# Designing a minibinder against a SEL1-like repeat protein

The target is a SEL1-like repeat protein from Alphaproteobacteria.

Target sequence: MGCVDKELEAFVFERLSAARQGQKTALYDLGLLYSAGQGVEKNNIEAYKFFNLAARRGLKRAKVDLHDVSKIMKGTEIKEAKQKCKDWLHL

Starting binder: QDIIDLIDELIFIMRIIKRLKKRIARLQGGSVSDDDDDDDDEDVEEELNSAGSMSVSILMKLMAKFEEQASTLIEKIIEKIKKKLQ

Co-folded model of the target and the binder:
Amino acid sequence: MGCVDKELEAFVFERLSAARQGQKTALYDLGLLYSAGQGVEKNNIEAYKFFNLAARRGLKRAKVDLHDVSKIMKGTEIKEAKQKCKDWLHL
Amino acid sequence: QDIIDLIDELIFIMRIIKRLKKRIARLQGGSVSDDDDDDDDEDVEEELNSAGSMSVSILMKLMAKFEEQASTLIEKIIEKIKKKLQ
């Protein structure tokens, strides 16, 4: 066991900061990072959340990836991801 | 169906790999042929101008991970097809 990739972990942290400021490319990048499990543990629920948030900002590639990832997720996982989007938006 | 689910996942990953290759090419100064791939000019310019955008190093690490996942899925799909032909 060990610290595998501090560069990727630092990048995830920076992307989270930019995503909090509403940058749609940062939201999309987080979707990719969670889909791959790079810098974070692989997690399709988080990936869906961040693709959805980026798609809401008009990013076309996020809409495509949101659709694609939804096809490999359970309905309960999609429901959880949508709740996480609400929590992110404070709605 | 298990095979259909694996194919759906493979399509998801392959589409991402295609976009990552284009992002790397743009950052390395190449002009990318503009097939209809869901990128807007504004989105591409924002991506290139972002202070915290992915470096080529990070993009390659991400692409390598997706390529590993695609290879695993292809092996699983082949295995399931072989079982059905048995």

All structures and changes in binding described here are computed predictions, and none has been checked by experiment.

## Trial 1

With D8A, I13L, R23V and S50E, predicted binding is greatly reduced from the starting design. Binder A8 loses contact with target K71, and binder V23 gives up a salt bridge to target D29. The pose shifts, and new contacts from binder L13 to target Q38 and binder E50 to target Q23 apparently do not compensate. The starting design remains the incumbent.

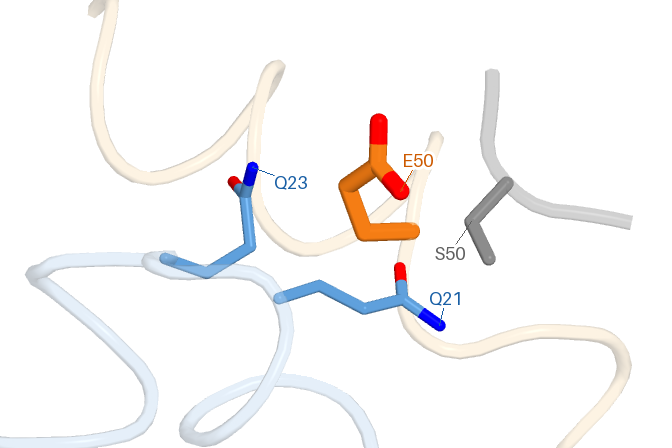
S50E near target Q21 and Q23, with the old binder overlaid on the new pose, the old side chain gray, the new one orange and target residues blue. In every panel, a dashed line is a polar contact in that particular model; a bond that most other predictions lack is treated as absent in the text.

## Trial 2

D5Q and F12N sharply reduce predicted binding. F12, on the binder's first helix, nestles among target S35, F51, D65, D68, V69 and I72, whereas asparagine reaches only D68. Binder position 5 is peripheral either way, so the likely cause is the loss of a large ring from a partly hydrophobic pocket.

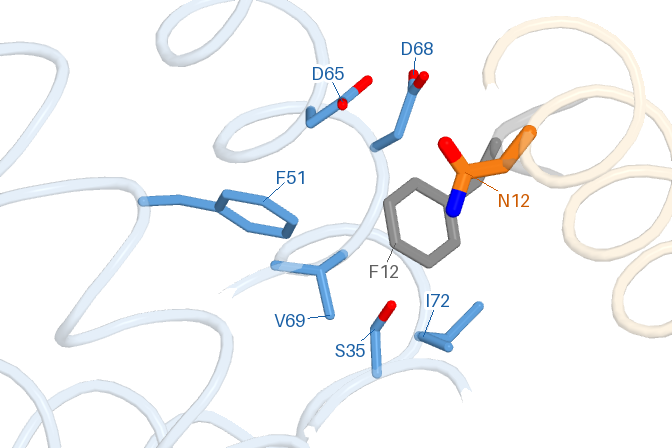
F12N among target S35, F51, D65, D68, V69 and I72.

## Trial 3

R15M, E47L, K61P and F66E together leave predicted binding greatly reduced. The variant cannot be placed reliably, so its contacts are unknown. In the incumbent, binder R15, E47 and K61 form salt bridges with target D68, R61 and E7, respectively, and binder F66 rests on target S35 and A36. Besides removing this chemistry, the substitutions put a proline in the third helix, which may distort it.

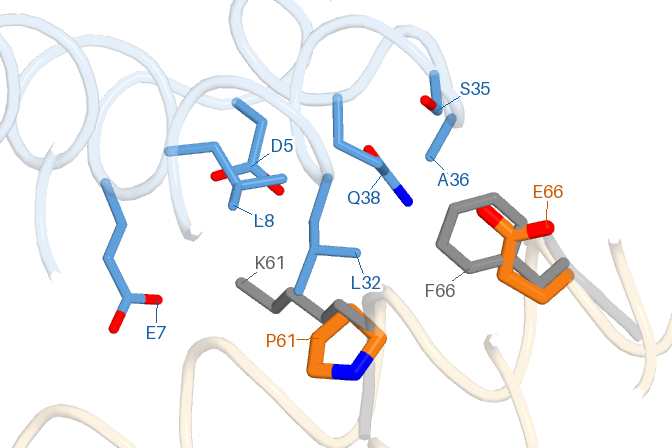
K61P and F66E overlaid on the earlier pose, near target E7, L8, S35, A36 and Q38.

## Trial 4

For E47D with L62R, predicted binding is much reduced. Binder L62, on the third helix, lies against target L32, L33 and Q38; arginine meets target F11 instead, and the pose shifts. The shorter acid at binder position 47 loses the salt bridge to target R61. A charge probably suits the leucine patch poorly, though either substitution could contribute.

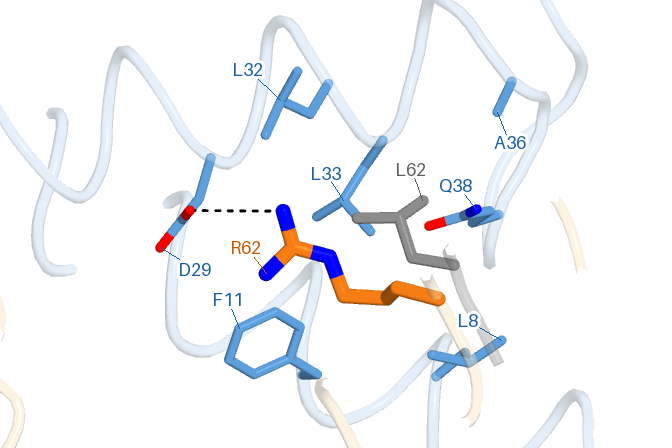
L62R with target F11, L32, L33 and Q38.

## Trial 5

Combining E9W, L20Y, D43E and E46L strongly reduces predicted binding. In a shifted pose, binder W9 contacts target S35, V69 and I72 but gives up the salt bridge to target K42, while binder Y20 meets target L32. On the second helix, binder positions 43 and 46 let go of target K24, L59 and T25. The added aromatic contact seems unable to offset these losses.

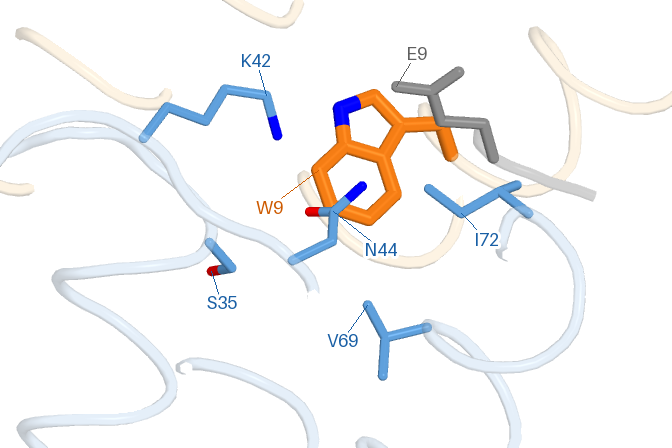
E9W beside target S35, K42, V69 and I72.

## Trial 6

With D5E and F12L, predicted binding is reduced. Binder L12 keeps target D65, D68 and V69 but misses S35, F51 and I72, and binder position 5 stays peripheral. The penalty is milder than in trial 2, suggesting that leucine fills the pocket better than asparagine but less fully than phenylalanine.

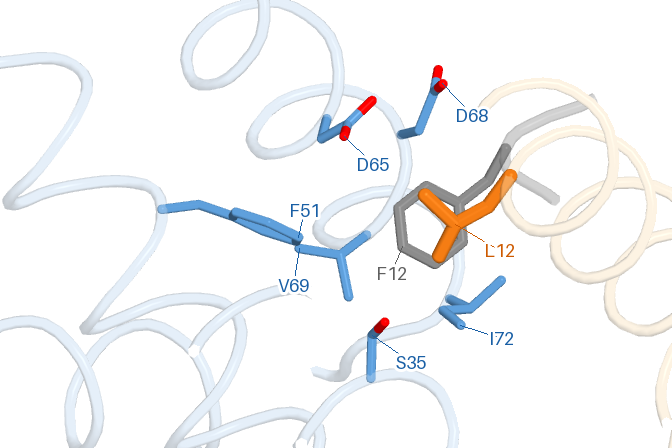
F12L among target S35, F51, D65, D68, V69 and I72.

## Trial 7

F12N, R19L, S57Y and F66V reduce predicted binding by a wide margin. Binder N12 trades the ring's broad packing for a hydrogen bond to target S35, binder V66 only grazes target A36 and Q38, and the pose moves. Binder L19 contacts target Y28 and R61, and binder Y57 hydrogen-bonds to target E7. Losing both phenylalanines plausibly outweighs these contacts.

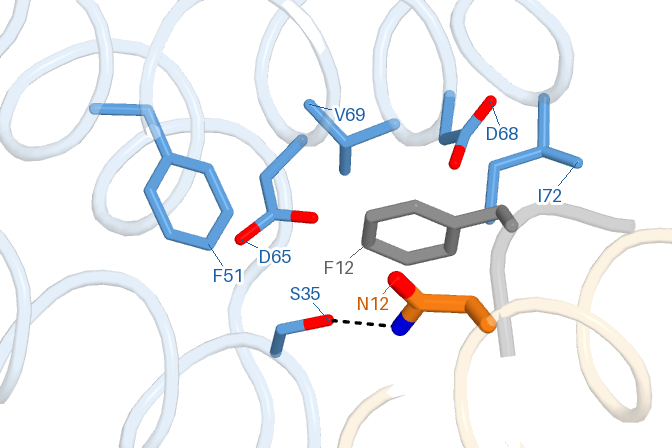
F12N with target S35, F51, D68 and V69.

## Trial 8

After R23V, E47M, S53A and K65V, predicted binding is essentially unchanged, and the incumbent stays. Binder V23 loses the salt bridge to target D29. Binder M47 rests against target R61, which now pairs with binder E46. Binder V65 preserves contact with target A36 and Q38, and binder A53 makes no lasting contact. The original charges at positions 23, 47 and 65 appear dispensable in this combination.

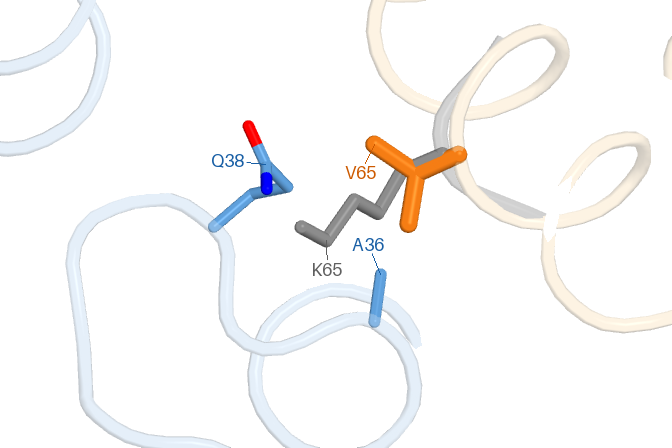
K65V beside target A36 and Q38.

## Trial 9

R23H and E47K greatly reduce predicted binding. Their respective salt bridges to target D29 and R61 disappear. Since trial 8 tolerates the loss of both, the incoming residues are the likelier problem, particularly a positive lysine where an acid had faced target R61.

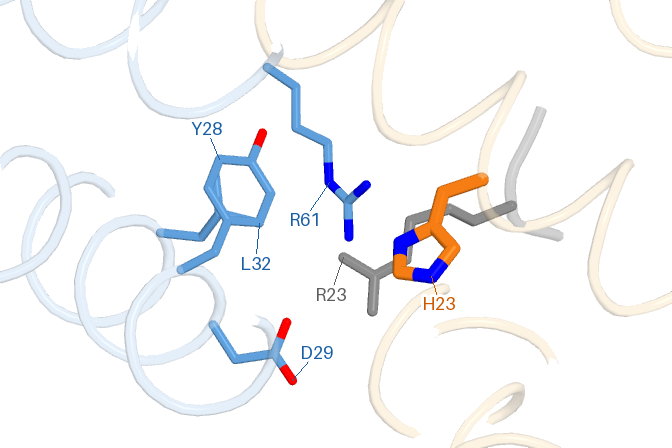
R23H near target Y28, D29, L32 and R61.

## Trial 10

The pair E9A and F12V reduces predicted binding. The binder adopts a different pose, with its V12 against target L32 and its A9 detached from target K42 and I72. These small side chains probably cannot hold the first helix in its original place.

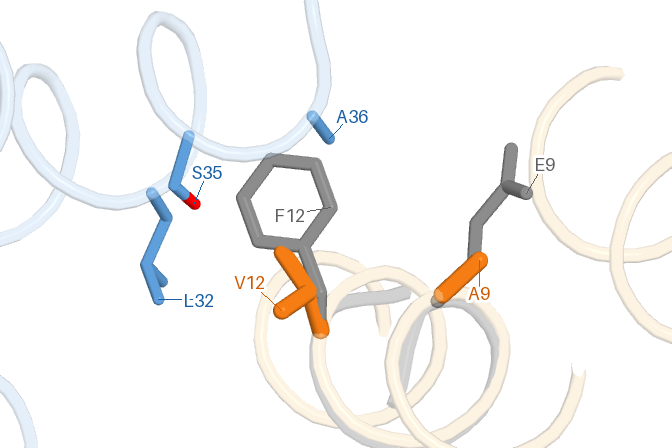
F12V and E9A near target L32, S35 and A36, with the old binder overlaid on the new pose.

## Trial 11

With D5E, E47M, K65A and F66Y, predicted binding is improved. Binder Y66 stays against target A36 and adds hydrogen bonds to target S35 and the backbone of target L32. Binder M47 exchanges a salt bridge for contact with target T25 and Y28, binder A65 still meets target Q38, and binder E5 remains peripheral. Tyrosine's hydroxyl is a plausible source of the gain, but its effect is not isolated. All four substitutions enter the incumbent.

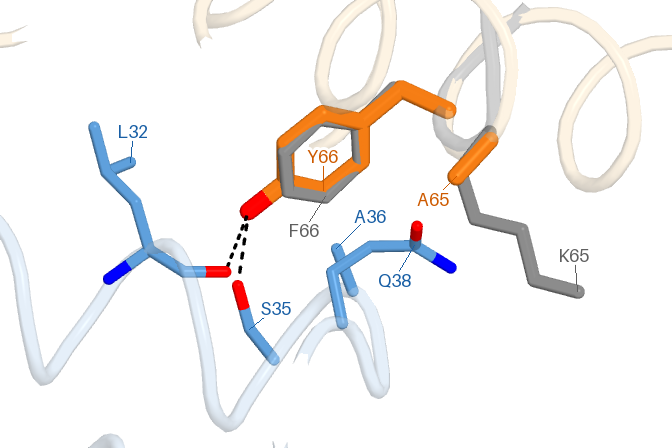
F66Y and K65A with target L32, S35, A36 and Q38.

## Trial 12

D8E, F12Y, D43H and Y66R reduce predicted binding relative to the new incumbent. The binder docks differently, with positions 8, 12 and 43 disengaged. Binder R66 pairs with target D29 but sits near the like charge of target R15, and the tyrosine hydrogen bonds are gone. With so much rearranged, the contacts cannot show whether F12Y alone would be tolerated.

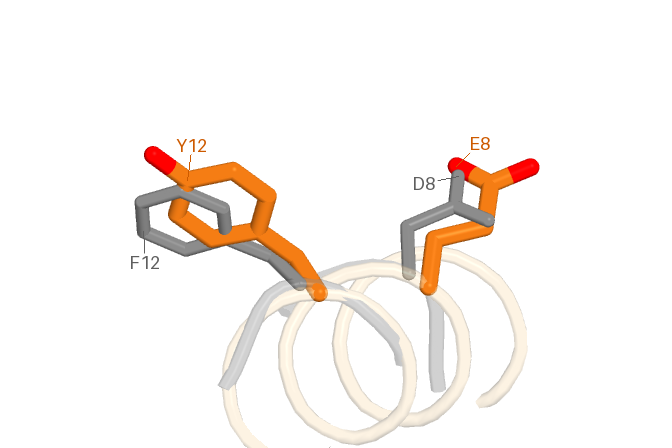
F12Y and D8E, with the old binder overlaid on the new pose and no target residue near enough to draw.

## Trial 13

S50H and Q69L leave predicted binding severely reduced, with no dependable placement of the binder. In the incumbent, binder loop residue S50 hydrogen-bonds to target T25, and binder Q69 to the backbone of target A36. Histidine may be too bulky for the serine's site, but there are no reliable new contacts to confirm this.

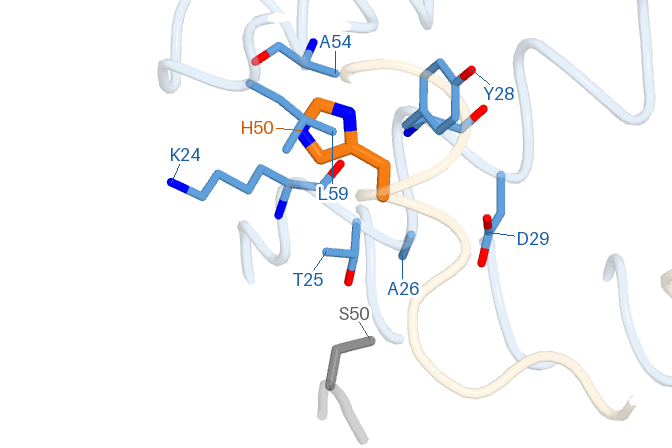
S50H overlaid on the earlier pose, near target K24, T25, Y28 and D29.

## Trial 14

For E5Y, R15Q, D39E and E46I, predicted binding is greatly reduced. None of the new side chains holds a contact with the target. Binder positions 5 and 39 were already marginal, so the likelier costs are the lost salt bridges from binder R15 to target D68 and from binder E46 to target K24.

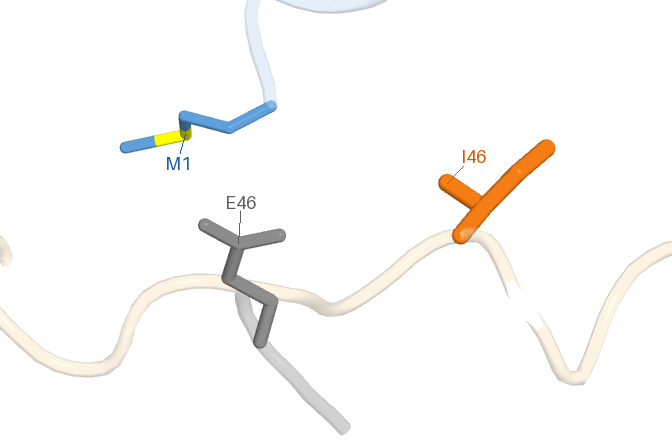
E46I and target M1, with the old binder overlaid on the new pose.

## Trial 15

A51P, S53A, M54P and Q69M improve predicted binding. Binder P51 preserves backbone hydrogen bonds to target R15 and Q23, and binder A53 just brushes target R15. Binder P54 keeps target F11 but loses D29 and L33, while binder M69 packs against target A36 in place of a hydrogen bond. Elsewhere, binder D8 and D43 gain salt bridges to target K71 and R61, respectively. The local contacts do not explain the gain well, though the prolines may stiffen the loop in a useful shape. This variant becomes the incumbent.

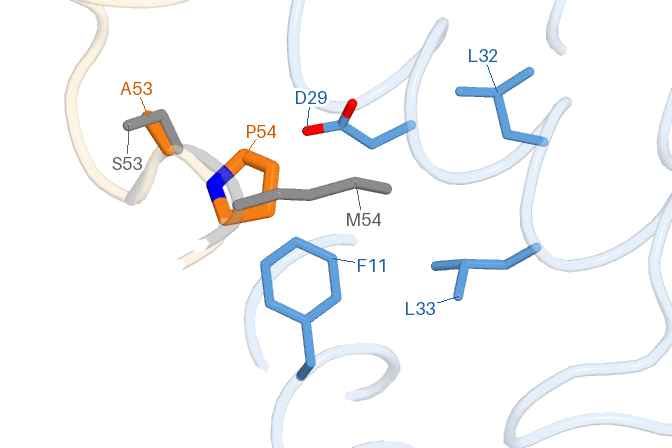
M54P and S53A near target F11, D29, L32 and L33.

## Trial 16

With R19L and K61M, predicted binding is improved. Binder R19 had paired with target D65 while lying close to the positive target R61. Leucine gives up that bridge, removes the repulsion and rests on target Y28 and R61. Binder M61 abandons salt bridges to target D5 and E7 and lies against target V4 and L8. Nonpolar packing seems to serve this pair of sites better than charge, which suggests that the loss in trial 7 came from the substitutions accompanying R19L. Both changes are carried forward.

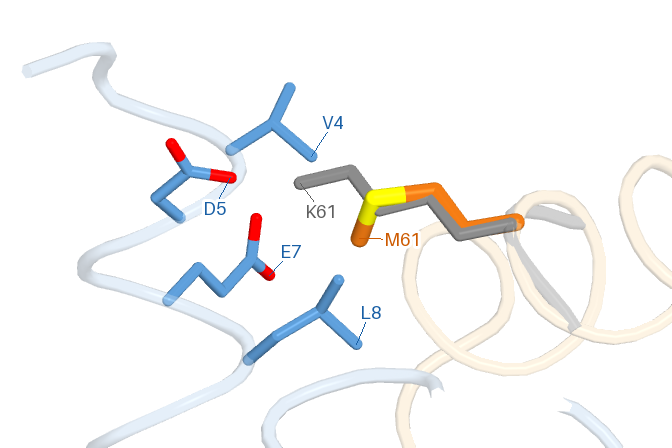
K61M with target V4, D5, E7 and L8.

## Trial 17

L19I, M47Q, P54A and S57G reduce predicted binding. Binder I19 keeps target R61 but loses Y28, and binder Q47 lacks methionine's close contact with target Y28, L59 and R61. Binder A54 still meets target F11, and binder G57 is out of contact. Poorer coverage of target Y28 is a likely cause, possibly compounded by a more flexible backbone.

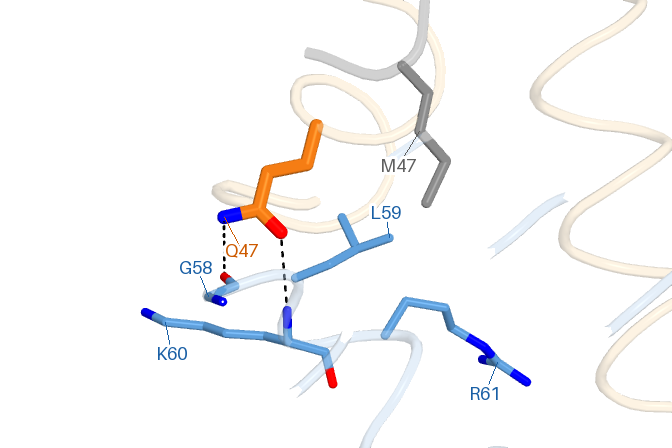
M47Q near target L59, K60 and R61, with the old binder overlaid on the new pose.

## Trial 18

D40E with E46V sharply reduces predicted binding. Binder V46 cannot maintain the salt bridge to target K24, and the lengthened acid at binder position 40 switches from target R61 to K24. Farther away, binder Y66 loses packing against target L32 and S35. The second helix's charge pairs may therefore help seat the rest of the binder. The incumbent is retained.

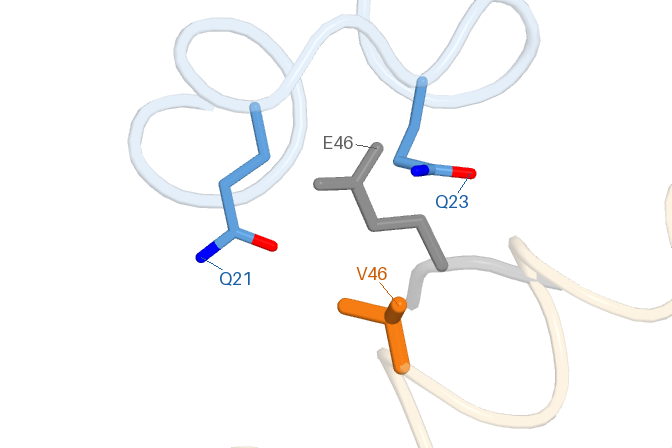
E46V near target Q21 and Q23, with the old binder overlaid on the new pose.

## The resulting design

The best design overall comes from trial 16, and its predicted binding is greatly improved over the start, with a confidently modelled interface. It carries D5E, R19L, E47M, A51P, S53A, M54P, K61M, K65A, F66Y and Q69M.

Final binder: QDIIELIDELIFIMRIIKLLKKRIARLQGGSVSDDDDDDDDEDVEEMLNSPGAPSVSILMMLMAAYEEMASTLIEKIIEKIKKKLQ

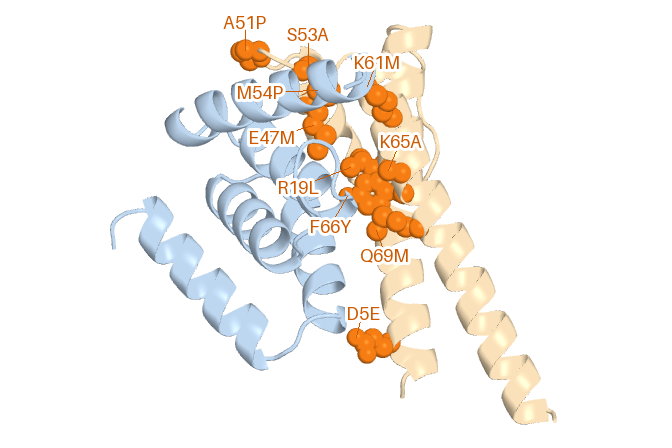
The whole final complex, with the target pale blue, the binder pale orange and side chains that differ from the start as orange spheres.

## What the predictions favor

Every trial combines substitutions, so preferences at individual positions are inferences.

On the binder's first helix, the predictions favor phenylalanine at 12, in the pocket around target F51 and V69. Every variant with asparagine, leucine, valine or tyrosine there fares worse. They also favor arginine at 15 to pair with target D68, and leucine at 19 to cover target Y28 and R61.

On the second helix, they favor acids facing the target's basic residues: binder D40 and D43 by target R61, and binder E46 by target K24. Methionine at binder position 47 suits the surface formed by target Y28, L59 and R61. In the following loop, they favor a small hydrogen-bonding serine at 50 against target T25, and prolines at 51 and 54.

On the third helix, they favor nonpolar side chains: binder M61 on target V4 and L8, binder L62 on target L33, and binder M69 on target A36. Tyrosine at binder position 66 offers both a ring for packing and a hydroxyl for the backbone of target L32.

The binder changes to avoid, according to these predictions, are shrinking F12, removing the charge of R15 or E46, putting lysine at 47, enlarging S50, placing proline within the third helix, and introducing charge at 62 or 66.